Mutating a minibinder against a Devosia response regulator

The target is a response regulator, or possibly one domain of it, from an unclassified Devosia.

Target sequence: MMIPENCGVLVVEDEPLVALMIEDMLRDMGGAQIHVAHDQDSARASLEQHAPRLAVMDFNLGQNDSMSLVDACRGRGIAVIIASGYSADDLPLEVRTLPLLPKPFSFEQMSDAIAAALFGSGSA

Starting binder sequence: SNKTKEELLDEFEIYGPILSGIPFPPRSDFKSDKEYEKYMEKQAENNPNVRILLKVFRKIMKIQ

This is the structural model for those sequences.
Amino acid sequence: MMIPENCGVLVVEDEPLVALMIEDMLRDMGGAQIHVAHDQDSARASLEQHAPRLAVMDFNLGQNDSMSLVDACRGRGIAVIIASGYSADDLPLEVRTLPLLPKPFSFEQMSDAIAAALFGSGSA
Amino acid sequence: SNKTKEELLDEFEIYGPILSGIPFPPRSDFKSDKEYEKYMEKQAENNPNVRILLKVFRKIMKIQ
Repeated sequence: MMIPENCGVLVVEDEPLVALMIEDMLRDMGGAQIHVAHDQDSARASLEQHAPRLAVMDFNLGQNDSMSLVDACRGRGIAVIIASGYSADDLPLEVRTLPLLPKPFSFEQMSDAIAAALFGSGSA
Repeated sequence: SNKTKEELLDEFEIYGPILSGIPFPPRSDFKSDKEYEKYMEKQAENNPNVRILLKVFRKIMKIQ
């Protein structure tokens, strides 16, 4: 299942290797407008500047969790995928209804999460 | 966020077997980056996770 060419994607990940892996997976799925942010400030700037339709974000950005960023994305109608090294049971209830990528994740897991985020709750 | 090439390669070796699902050899098993890339190219024919690892490896190799 391919990401529409006009679907901007924001990747929020502070680990550079993981960010590279996510970006390459997204490009293989047709992502053409991919923006990477390594912290909350640059992620917020990217929301304003690029208006993405999908966000793939690490729930824990260093010392801070991503709840305020999740809220900002949801308030803008942005579909959100949560990447986490924690199990689903360790995440706040508010994000457990979002597609989850347990780290480390495979290409197939990313593909399934994108399908759920973009098409699963109401079709494309 | 300002990890060196060497630090990224160390992480790459940790993720290689995990992501690929195979006994993915470390770079040190090969005489050159080119030989390591050729190994990954062959594995990537039937393993999309190795295709991702190969792309990432190439990006790491471009870091100054």

All structures and effects on binding described here come from computational prediction, and none has been measured in a laboratory.

1. The first variant carries I52→L, in helix 3 of the binder, and it underperforms the starting design in silico. I52 lies against target M21, D24, M25, D28 and F107, whereas the leucine variant cannot be placed on the target with confidence. Leucine is the same size and similarly nonpolar but branches farther from the backbone, which suggests that shape matters here. The starting design remains the parent, the design on which the next mutation is made.

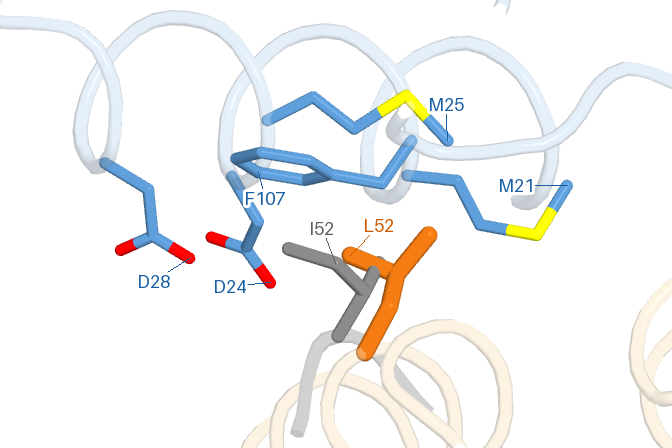
I52→L with target M21, D24, M25, D28 and F107, showing the old side chain in gray, the new one in orange and the target's residues in blue. Here and below, any dashes link polar atoms that lie close in one sampled model; some don't hold up in repeat predictions, and the text doesn't count them.

2. With S1→M, at the binder's N-terminus, predicted binding is essentially unchanged. The serine only grazes target D14 and P16, and the methionine finds no lasting partner. A chain end is probably too mobile to hold a larger side chain against the target. The mutation is not kept.

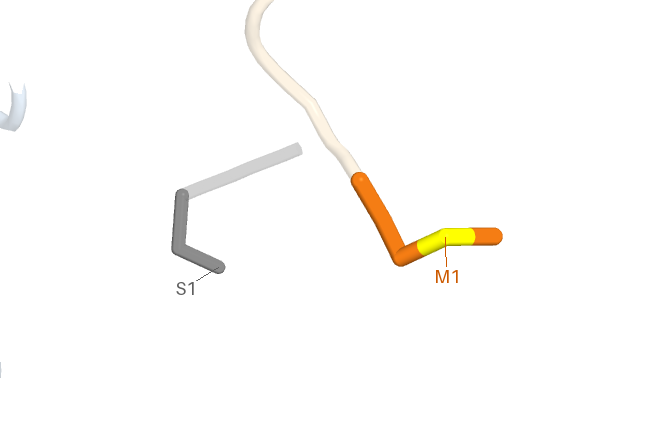
S1→M, with the old binder overlaid on the new pose and no target residue near enough to draw.

3. L8→R, in binder helix 1, sharply decreases predicted affinity. L8 makes a hydrophobic contact with target L17, and with arginine there is no reliable bound arrangement. A long, charged side chain is likely a poor neighbor for that target leucine, so the parent keeps L8.

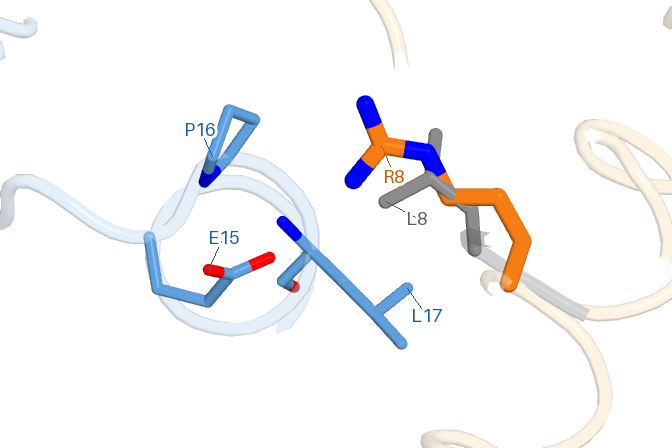
L8→R beside target E15, P16 and L17.

4. Next comes I60→Y, toward the end of binder helix 3, and predicted binding is reduced. I60 only brushes target L17 and L20, and the tyrosine variant's position on the target is uncertain. The ring may be too bulky for this edge of the interface, although such light contacts do not settle the cause. The parent stands.

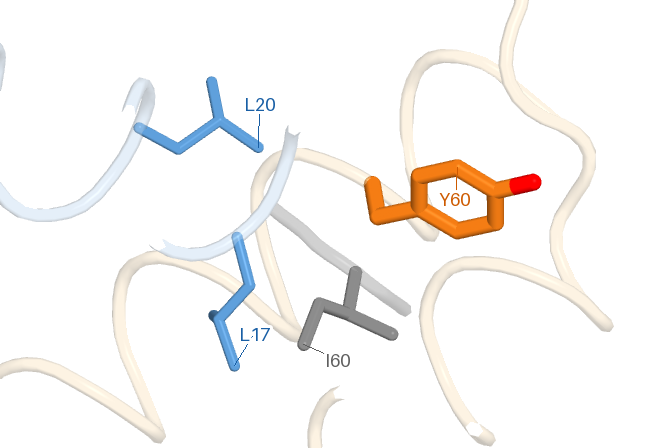
I60→Y near target L17 and L20.

5. The variant with E11→L, in binder helix 1, underperforms in silico. E11 sits close to target E15, so removing its negative charge might be expected to relieve repulsion. Instead, the variant yields no dependable complex, a result the contacts do not explain. Nearby like charges are not enough to mark a residue as dispensable, and E11 stays.

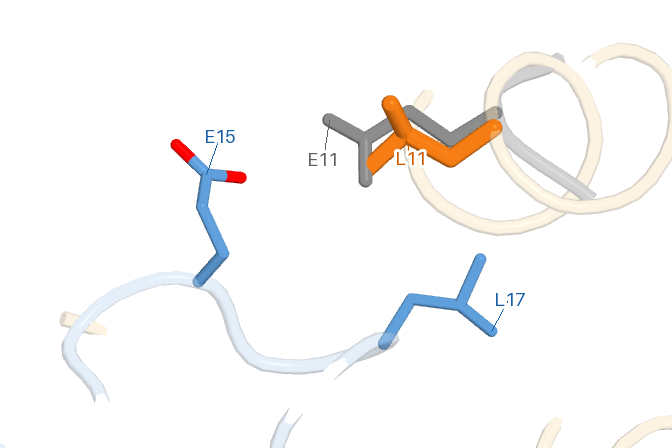
E11→L with target E15 and L17.

6. N46→S, in binder helix 2, leaves predicted affinity about where it was. Neither asparagine nor serine keeps up a contact with the target, so exchanging one small polar side chain for another plausibly matters little here. The parent retains N46.

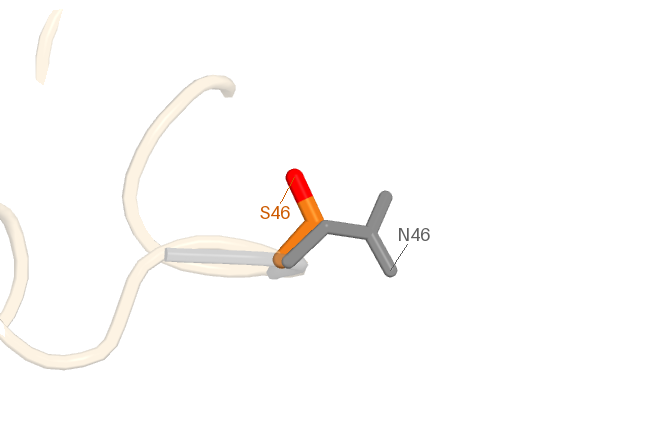
N46→S, with no target residue within drawing distance.

7. F12→L, in binder helix 1, improves predicted binding. The phenylalanine hardly reaches target L17, but the leucine settles against it. A branched aliphatic side chain seems to fit here better than a flat ring, showing that a smaller residue can make the closer contact. This variant becomes the parent.

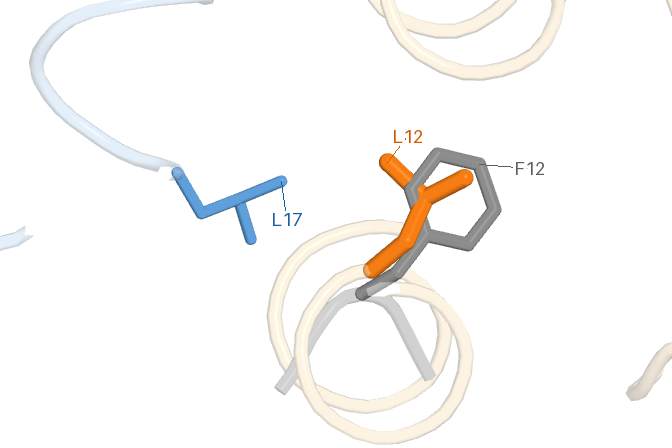
F12→L next to target L17.

8. On the new parent, K55→R in binder helix 3 decreases predicted affinity. K55 rests against target D24 and forms a salt bridge with target D28; arginine keeps both interactions and also pairs its charge with D24. Elsewhere, binder L19 gains contact with target S106, while binder P48 and N49 lose their packing against target F107 and S106, respectively. The added salt bridge brings no net benefit, and the mutation is dropped.

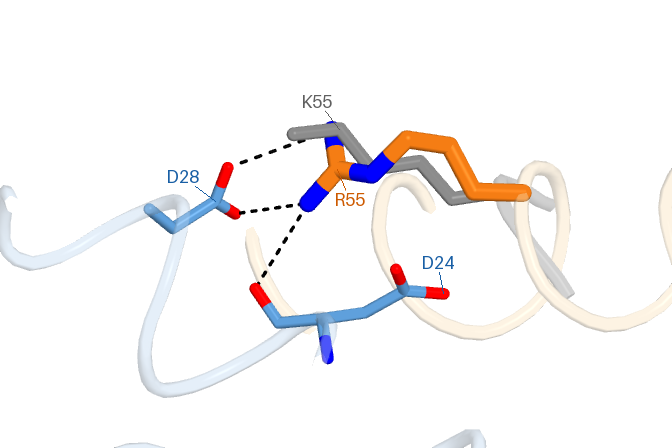
K55→R with target D24 and D28.

9. Predicted binding is greatly reduced by P48→R, early in binder helix 3. The proline sits against the ring of target F107, and the arginine variant has no trustworthy placement. Proline offers a compact nonpolar surface and is well suited to the first turn of a helix, so either property could be what is missed. P48 is retained.

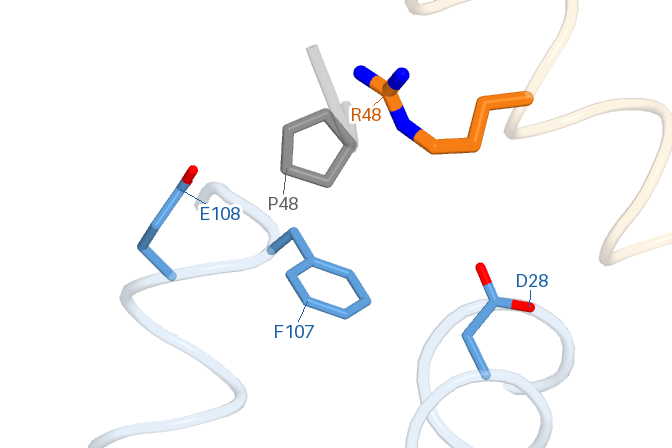
P48→R, with the variant overlaid on the earlier design's pose, near target D28, F107 and E108.

10. The variant with I52→V underperforms the parent in silico by a wide margin. In this parent, binder I52 nestles among target M21, D24, M25 and F107; with valine, no convincing complex emerges. Valine preserves isoleucine's branching but is one carbon smaller, and probably leaves the site underfilled. It is not carried forward.

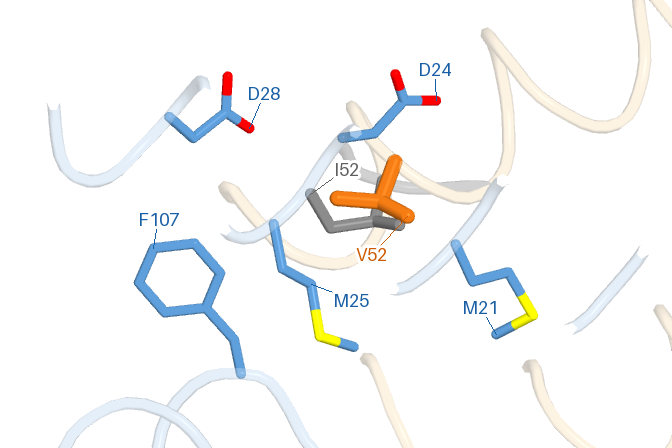
I52→V among target M21, D24, M25, D28 and F107.

11. At the same binder position, I52→N causes a large decrease in predicted affinity. The fit against target M21, D24, M25 and F107 gives way to an uncertain binding mode. Burying a polar amide among methionines and a phenylalanine would likely cost hydrogen bonds to water with little in return. The parent keeps isoleucine.

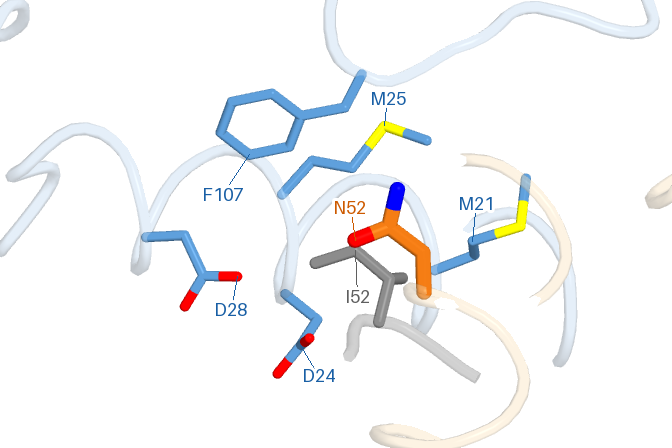
I52→N among target M21, D24, M25, D28 and F107.

12. With L53→M, in binder helix 3, the variant outperforms the parent in silico. L53 makes only glancing contact with target M21, and the methionine has no persistent target contact. Meanwhile, binder L19 comes to rest on target P104 and F105, and binder Y15 loses its contact with target M21. The benefit may be indirect, with the flexible methionine adjusting how the binder's helices sit together. L53→M joins F12→L in the parent.

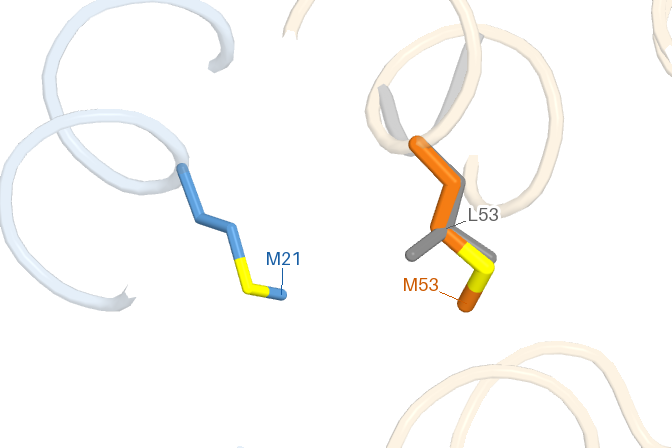
L53→M near target M21.

13. P48→R is tried on this updated parent, and predicted affinity falls steeply. Binder P48 still meets target F107, and replacing it again leaves the complex poorly defined. The methionine at binder position 53 evidently does not make the proline expendable, so the variant is discarded.

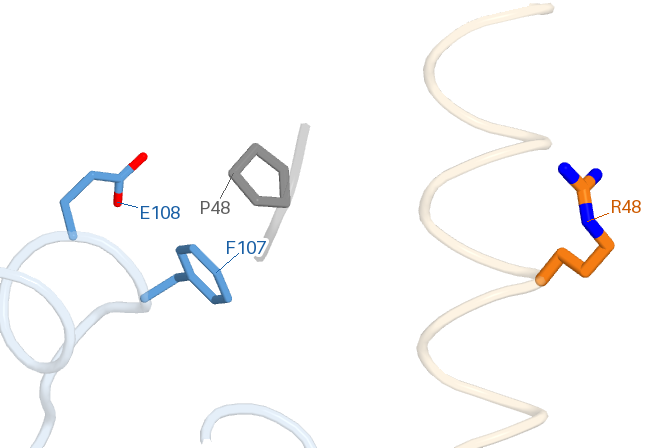
P48→R, with the variant superposed on the earlier design's pose, beside target F107 and E108.

14. K55→R, now alongside binder M53, reduces predicted binding. Arginine again adds a salt bridge to target D24 while preserving lysine's packing on that residue and its bridge to target D28. This time no contacts are lost elsewhere, so the losses in variant 8 cannot be the general explanation. The parent keeps K55.

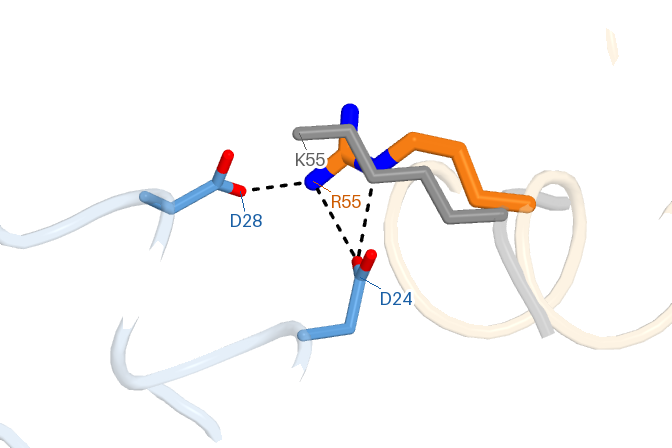
K55→R facing target D24 and D28.

15. N49→D, in binder helix 3, performs about as well as the parent in silico. Both side chains touch target S106 and hydrogen-bond to the backbone of target F107. Aspartate gives up a hydrogen bond to target E108, while binder Y15 regains target M21. The shared contacts may be the ones that matter most at this position. With no clear gain, N49 stays.

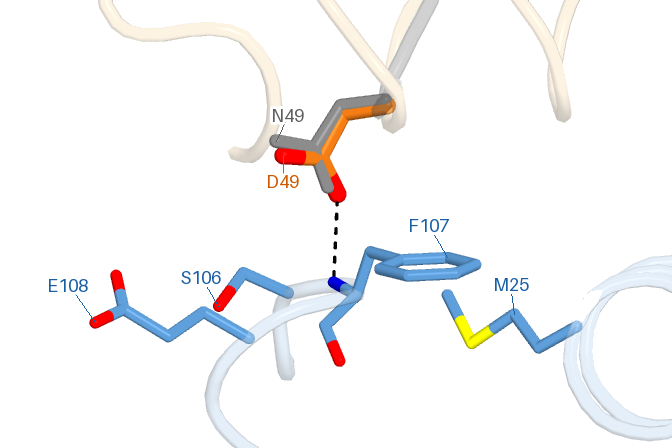
N49→D with target M25, S106, F107 and E108.

16. When I52→V is made on the current parent, predicted affinity decreases. Valine still touches target M21, M25 and F107, but loses isoleucine's contacts with target D24 and D28. Binder E11 picks up target L17 and binder Y15 picks up target M21, apparently without making up the difference. The penalty is milder than in variant 10, yet it again suggests that valine is too short. I52 remains.

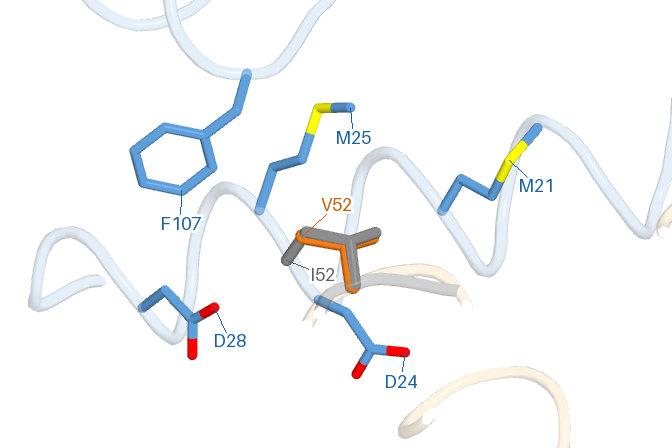
I52→V beside target M21, D24, M25, D28 and F107.

17. P17→R, in binder helix 1, increases predicted affinity. Neither residue engages the target in a sustained way. Elsewhere, binder Y15 recovers its contact with target M21, and binder N49 loses its hydrogen bond to target E108. Similar shifts brought no gain in variant 15, so contacts alone do not explain the result. Proline within a helix interrupts backbone hydrogen bonding, and replacing it may steady the segment carrying binder Y15, I18 and L19. This variant becomes the parent.

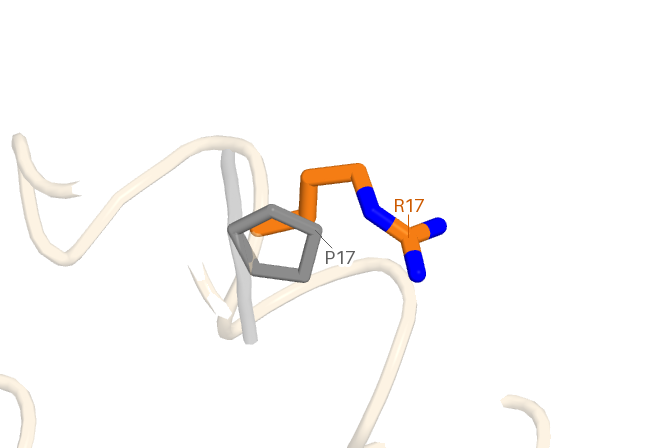
P17→R, with no target residue close enough to show.

18. In the parent carrying R17, K55→R underperforms in silico. As before, lysine leans on target D24 and pairs with target D28, while arginine keeps that packing and forms salt bridges with both. The contacts give no clear reason for the penalty, but its recurrence on different parents cautions against judging a design by its salt bridges. Lysine is kept.

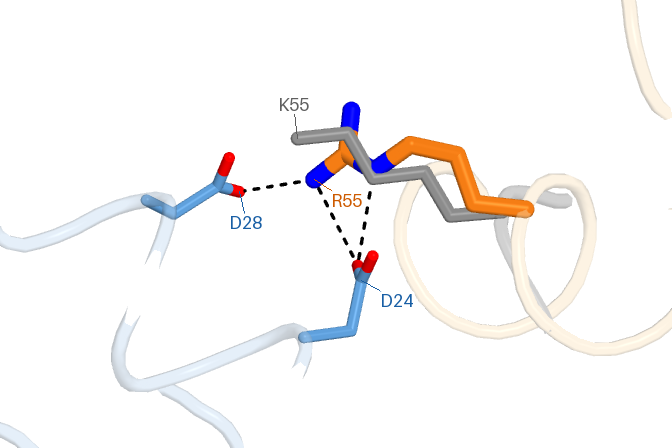
K55→R alongside target D24 and D28.

19. P48→R on the same parent strongly reduces predicted binding. Without the proline that lies against target F107, the binder again has no well-defined position. The same substitution helped at binder position 17, where proline had no steady target contact, so its value appears to depend on what the proline is doing. The parent is unchanged.

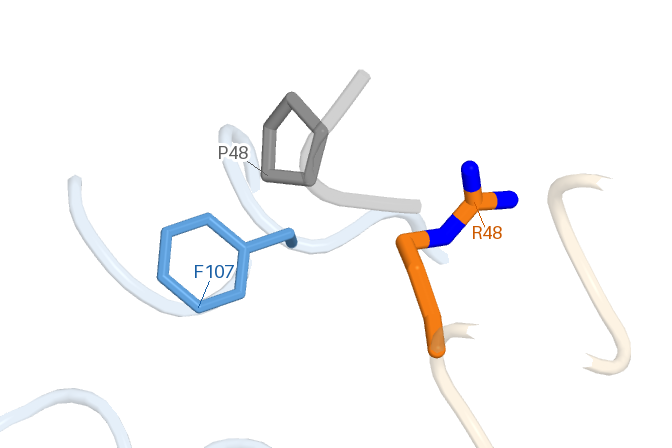
P48→R, with the variant placed on the earlier design's pose, next to target F107.

The best design overall is variant 17, which combines F12→L, L53→M and P17→R. It far outperforms the starting design in silico, and its interface is predicted with confidence.

Final binder sequence: SNKTKEELLDELEIYGRILSGIPFPPRSDFKSDKEYEKYMEKQAENNPNVRIMLKVFRKIMKIQ

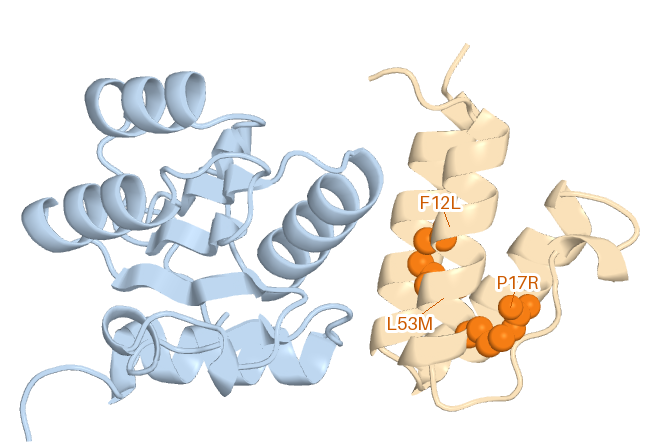
The whole final complex, with the target in pale blue, the binder in pale orange and the side chains that differ from the start as orange spheres.

For this target, the predictions favor a closely fitted nonpolar center bordered by complementary charges. On binder helix 3, position 52 calls for isoleucine against target M21, D24, M25 and F107, and position 48 favors proline over arginine against target F107. Binder V56 extends the nonpolar surface over target L20 and M21. Binder position 49 accepts asparagine or aspartate, either of which hydrogen-bonds to the target backbone at F107. Along the acidic border, binder R51 and K55 pair with target D28, and binder K59 with target D24.

On binder helix 1, leucine is preferred to phenylalanine at position 12, where it joins binder E11 against target L17. The aromatic binder Y15 spans target L17, V18, M21 and P104. Aliphatic side chains cover the adjoining target loop, with binder I18 on P104 and binder L19 on P104, F105 and S106. The roles of binder Y15, I18, L19, R51, V56 and K59 rest on modelled contacts alone, since none is mutated. Away from direct contact, the predictions favor methionine at binder position 53 and arginine at 17, perhaps because they help position the contacting residues.

The predictions argue against leucine, valine or asparagine at binder position 52, arginine at 8, 48 or 55, leucine at 11 and tyrosine at 60. They reward a snug nonpolar fit, and an extra salt bridge or a larger side chain is no assurance of better predicted binding.